The target, a DUF2218 domain-containing protein from Hyphomicrobiales: MIKARTTVATPAASKYLQQLCKHFAHKAPATFDTKQGRVEFPFGLCELEARDNELAISCDSPDDLSMSKMQGVVGGHLERFAWREKLQVRWDQVHWDSGSDA

The starting binder, an antibody Fv: VH: QVQLQQSGAELARPGASVKLSCKASGYISTDTFTSWVKQRTGQGLEWIGENFPHLGYTYHNEKFRGKATLTADKSSSTAYVQLSSLTSEDSAVYFCARLDIRTFKTYWGQGTLVTVSA VL: DVLMTQTPLSLPVSLGDQASISCRSSQSLVGYNGDNLLEWYLQKPGQSPKLLIYKGSTRESGVPDRFSGSGSGTDFTLKISRVEAEDLGVYYCFQPLLLPYTFGGGTKLEIK

Binder residues are labelled heavy or light and numbered sequentially along each chain, not by an antibody scheme; all other residues are the target's. Every structure and binding effect described here was computed, and none was measured.

The site centred on a target helix running from about D64 to R80. In the starting model, the heavy chain covered a hydrophobic patch formed by F24, F41, P42, F43 and V73, while heavy E50 made a salt bridge with K69. The light chain met D64, L65 and S68 and reached across to the strand residues I2, A4 and Q93.

Round 1 combined heavy F33→R with light L99→P, and one would expect this variant to bind far more weakly than the starting design. Heavy F33, in CDR-H1, had rested against target F43, K69 and V73, whereas light L99 in CDR-L3 only grazed G72. The variant could not be placed reliably on the target. Arginine beside a lysine and a hydrophobic patch is a plausible cause, but proline could also have distorted its loop.

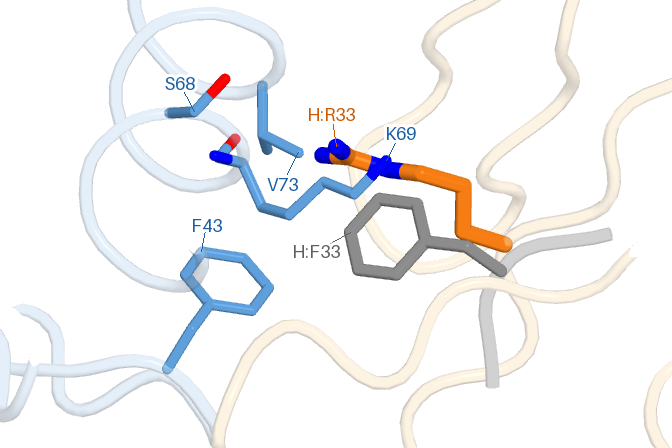
Heavy F33→R laid onto the earlier pose, with the old side chain gray, the new one orange and target F43, S68, K69 and V73 blue. Dashes in these pictures mark polar contacts in a single prediction; the text follows the consensus of the predictions, so the two can differ.

Round 2 changed CDR-H3 with heavy L99→Q and heavy F104→N, a form predicted to perform on a par with the starting design, which was retained. Packing of heavy L99 against target L65, and of heavy F104 against D63, dwindled to glancing contact. Neither hydrophobic contact therefore seemed essential.

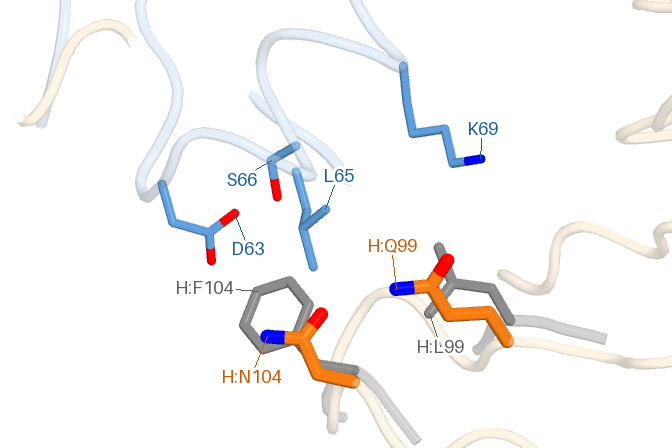
Heavy L99→Q and heavy F104→N beside target D63, L65, S66 and K69.

Round 3 tried heavy F33→L alone; relative to the best design so far, predicted binding deteriorated sharply. No dependable pose emerged. Leucine is hydrophobic but smaller and not flat, so filling the space among target F43, K69 and V73 apparently took more than a greasy side chain.

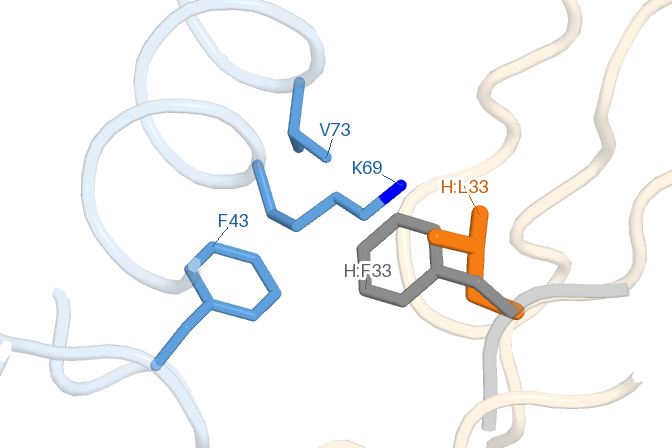
Heavy F33→L laid onto the earlier pose, with target F43, K69 and V73.

In round 4, with light Y32→T in place, the modelled binder underperformed the best design so far. This CDR-L1 tyrosine had lain against target I2, A4, M67, Q71 and Q93 and hydrogen-bonded to Q71. Threonine kept only the I2 contact and the backbone hydrogen bond to D64, probably because it was too short to reach the rest.

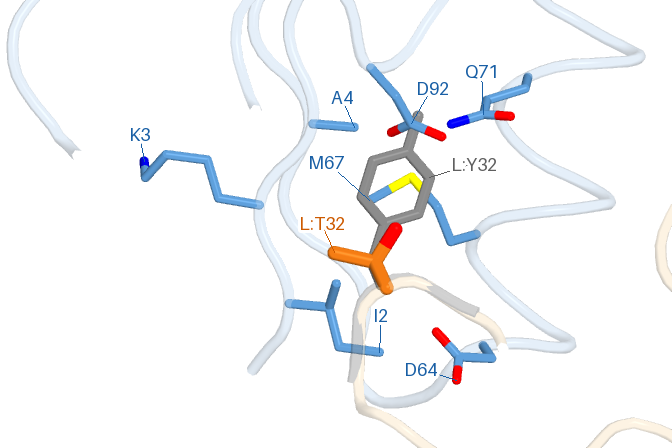
Light Y32→T among target I2, A4, D64, M67 and Q71.

Round 5 set heavy F33→Y and heavy L99→E against the best design so far, and predicted binding was much weaker. There was no trustworthy pose to inspect. The added hydroxyl may have fitted poorly by target F43 and V73, or glutamate may have put a charge against hydrophobic L65; the pairing left these possibilities unresolved.

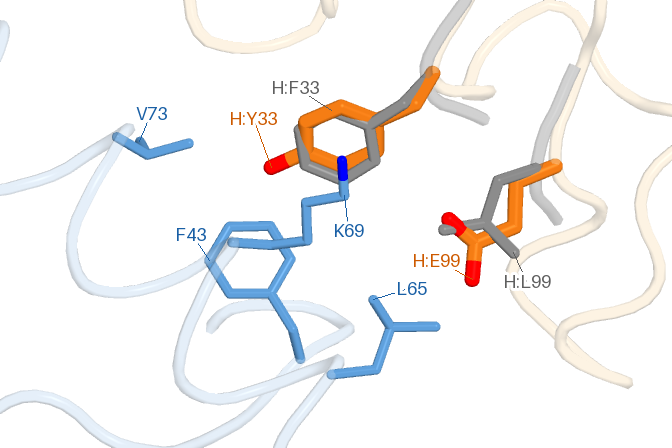
Heavy F33→Y and heavy L99→E laid onto the earlier pose, with target F43, L65, K69 and V73.

For round 6, heavy F33→I, the predicted outcome was a large loss of affinity. Again the binder found no convincing placement. Isoleucine and leucine had now each failed to replace phenylalanine, suggesting that the ring's shape and its packing against target F43 mattered.

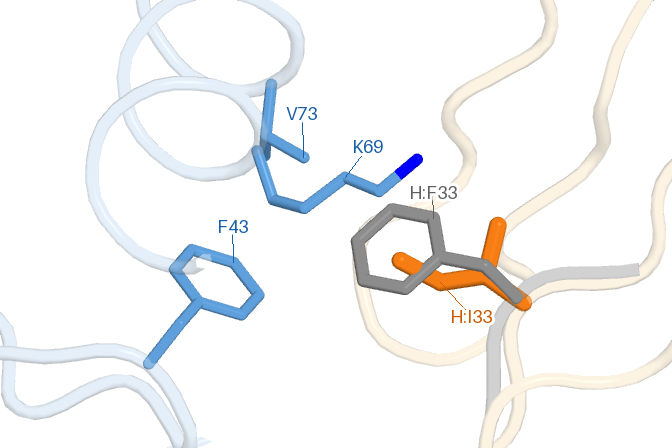
Heavy F33→I laid onto the earlier pose, near target F43, K69 and V73.

Round 7 paired heavy Y57→N with light L37→T, and one would expect far weaker binding than from the best design so far. Heavy Y57 in CDR-H2 had covered target G72 and V73, and light L37 in CDR-L1 had leaned on D64. Glycine leaves a flat spot on a helix that a ring can cover well. The smaller, polar replacements may have given up this packing, though the pose was uncertain and neither could be blamed alone.

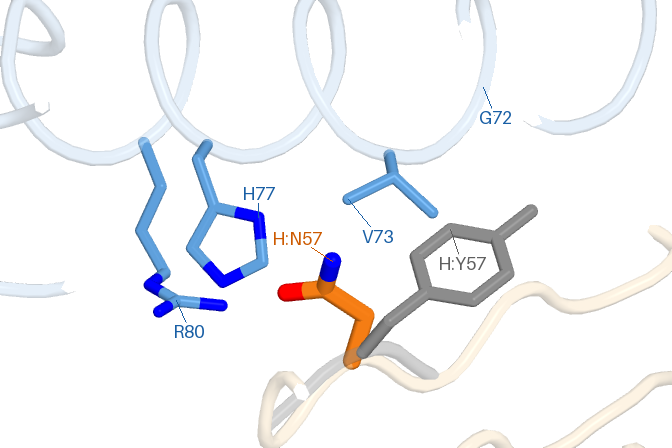
Heavy Y57→N laid onto the earlier pose, with target G72, V73, H77 and R80.

In round 8, the light G31→F form was predicted to perform far worse against the target than the best design so far. This CDR-L1 glycine had only brushed target D64 and Q93, and the variant had no reliable pose. There may have been no room for a ring, or the loop may have needed a backbone conformation that glycine adopts easily.

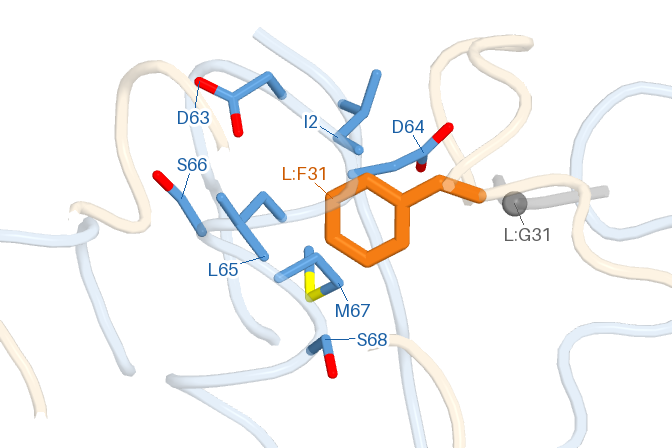
Light G31→F laid onto the earlier pose, beside target I2 and D63 through S68.

Round 9 introduced heavy I101→T and light L37→H; relative to the best design so far, computed binding deteriorated. Heavy I101 in CDR-H3 had packed against target P42 and F43, but threonine scarcely reached P42. Light H37 hydrogen-bonded to D64 and contacted both D64 and L65. Elsewhere, heavy F104 shifted from D63 to S66, heavy L99 lost L65 and light Y32 lost A4. The new contacts apparently did not repay the lost packing.

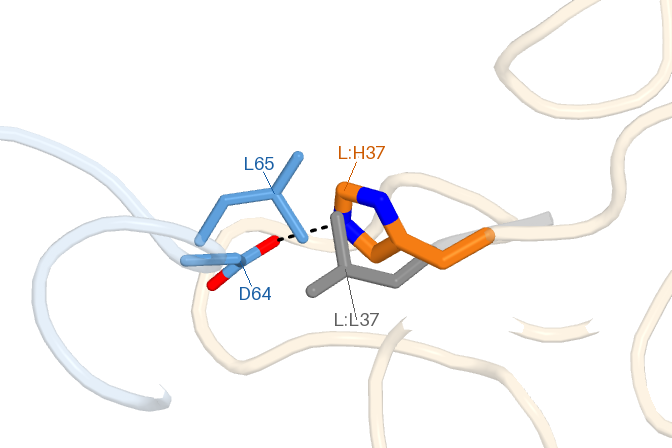
Light L37→H next to target D64 and L65.

With heavy H54→Q and heavy I101→Q in place for round 10, the binder was predicted to underperform the best design so far. Heavy H54 in CDR-H2 had hydrogen-bonded to the backbone of target K27, which its replacement merely skimmed. Heavy Q101 likewise kept only faint contact with P42 and F43. Either loss could have mattered, although a polar residue at heavy 101 had again accompanied a decline.

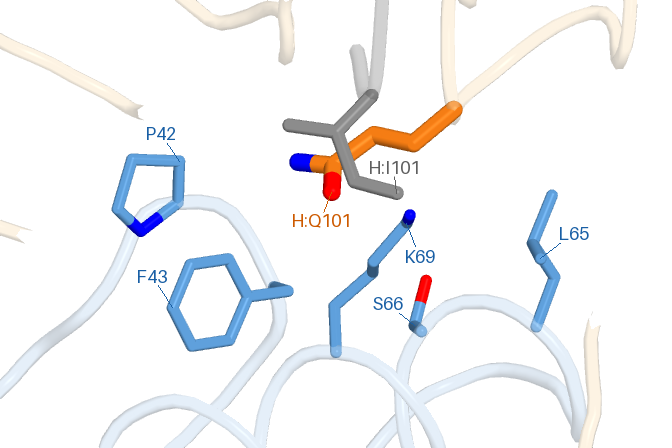
Heavy I101→Q with target P42, F43, L65, S66 and K69.

Round 11 compared heavy F52→S plus light P96→T with the best design so far, and modelled binding was far weaker. Heavy F52 in CDR-H2 had touched target F43, while light P96 in CDR-L3 had sat against L65 and made a backbone hydrogen bond to S68. The binder now adopted a different pose, with heavy S52 lacking a steady partner and light T96 meeting K15 and R84. Those contacts probably reflected displacement after the loss of aromatic packing, proline rigidity or both.

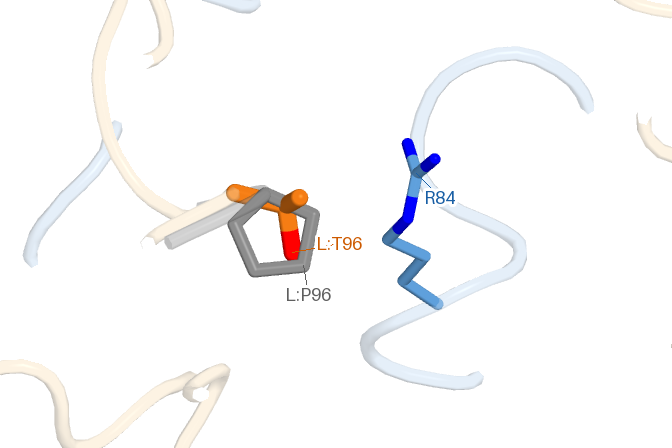
Light P96→T near target R84, with the old binder laid onto the new pose.

For round 12, heavy G56→D, the predicted outcome was a gain of affinity over the starting design. This CDR-H2 glycine had hardly reached target H77 and R80. Aspartate formed a salt bridge with R80, packed against H23 and made a backbone hydrogen bond to H77. Supplying a complementary charge seemed to outweigh the loss of contact between heavy I101 and P42. The variant became the best design so far.

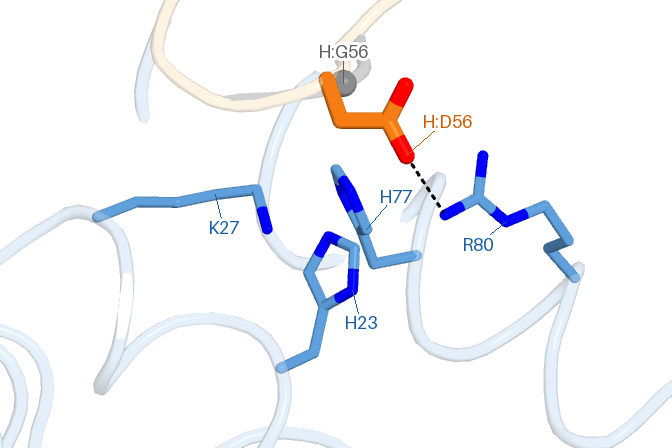
Heavy G56→D among target H23, K27, H77 and R80.

Round 13 added heavy F104→K and light Y32→R, and one would expect this variant to bind more tightly than the best design so far. Heavy K104 kept phenylalanine's contact with target L65, replaced packing against D63 with a salt bridge and hydrogen-bonded to S66. Light R32 gave up M67, Q71 and Q93 but gained a salt bridge with D92, while retaining I2, A4, V94 and the hydrogen bonds to D64 and D92. Long, basic side chains can pack along their stems and pair with acids at their tips, which may explain the gain. Their separate shares were unknown, and both were carried forward with heavy D56.

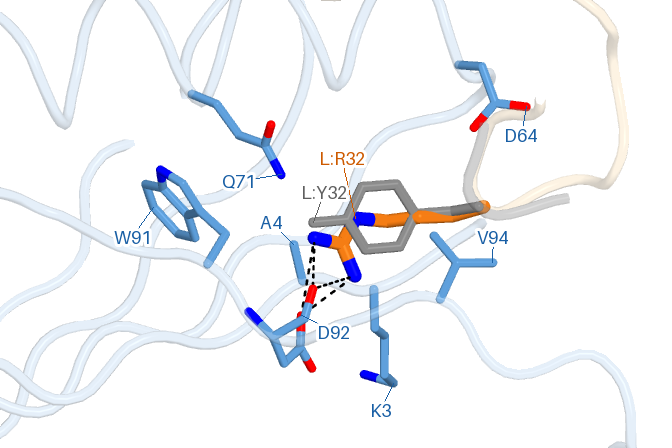
Light Y32→R with target A4, D64, Q71, D92 and V94.

In round 14, the form carrying heavy L99→Q and light R32→H was predicted to perform worse than the best design so far. Light H32 contacted target I2 and W96 and kept its backbone bond to D64, but lost A4, V94 and D92. Heavy Q99 only grazed L65 and K69, and light P96 came away from L65. Because heavy L99→Q had seemed tolerated in round 2, albeit in another combination, losing the arginine was the likelier cause.

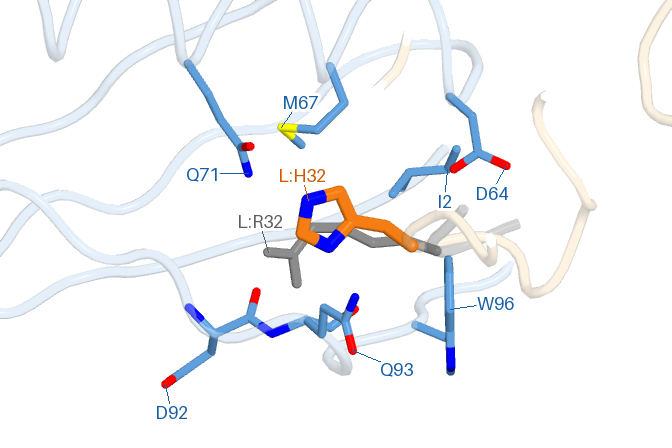
Light R32→H beside target I2, D64, D92 and W96.

Round 15 altered CDR-L3 with light L97→S and light Y101→M; predicted binding stayed about level with the best design so far, and neither was kept. Light S97 preserved the hydrogen bond to target S68, understandably, since it came from the binder's backbone. Light M101 lost tyrosine's bond to S68 and just brushed K69. Light P96 also lost L65 and S68, and heavy Y57 lost H77. The contacts did not explain why these losses cost so little.

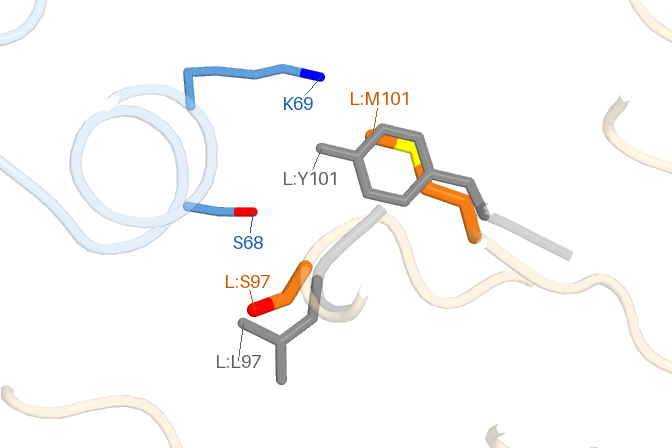
Light L97→S and light Y101→M near target S68 and K69.

With heavy D56→S and heavy I101→M in place for round 16, the modelled binder underperformed the best design so far. Heavy S56 held the backbone bond to target H77 but lost H23 and the R80 salt bridge. Heavy M101 lay against S66 and K69 instead of P42 and F43, and heavy K104 lost L65. Removal of the charge pair fitted the lesson of round 12, though methionine may also have contributed.

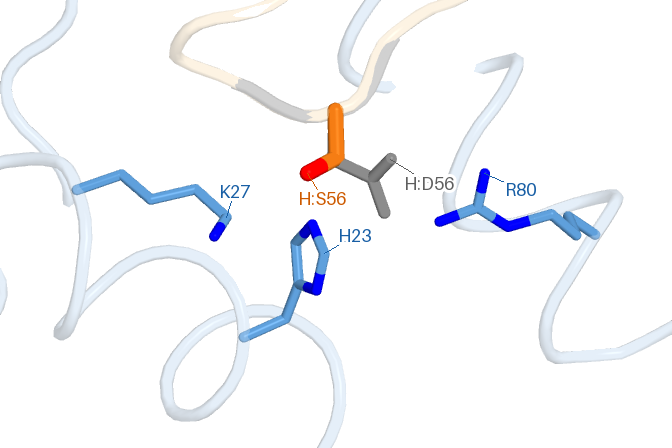
Heavy D56→S with target H23, K27 and R80.

The best design overall came from round 13, carried heavy G56→D, heavy F104→K and light Y32→R, and was predicted to bind far better than the start: VH: QVQLQQSGAELARPGASVKLSCKASGYISTDTFTSWVKQRTGQGLEWIGENFPHLDYTYHNEKFRGKATLTADKSSSTAYVQLSSLTSEDSAVYFCARLDIRTKKTYWGQGTLVTVSA VL: DVLMTQTPLSLPVSLGDQASISCRSSQSLVGRNGDNLLEWYLQKPGQSPKLLIYKGSTRESGVPDRFSGSGSGTDFTLKISRVEAEDLGVYYCFQPLLLPYTFGGGTKLEIK

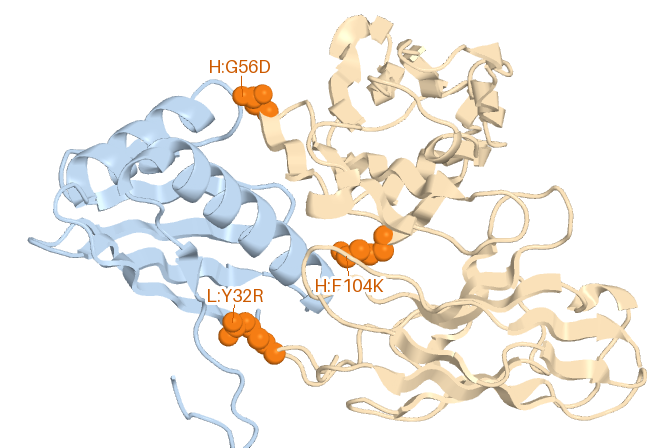
The whole final complex, with the target pale blue, the binder pale orange and the side chains that differ from the start as orange spheres.

The predictions favored a preserved hydrophobic centre with complementary charges around it. At the centre, that meant phenylalanine at heavy 33 against target F43, K69 and V73. Paired substitutions also suggested keeping isoleucine at heavy 101 and, less certainly, aromatic rings at heavy 52 and 57, leucine at light 37 and proline at light 96. Around the edge, the clearest preference was for aspartate at heavy 56 facing R80, with joint support for long, basic residues at heavy 104 and light 32 facing D63 and D92. Heavy 99, light 97 and light 101 appeared to tolerate some change. The predictions argued against aliphatic replacements at heavy 33, a bulky ring at light 31, a short side chain at light 32, and polar substitutes for the residues covering the target's hydrophobic patch.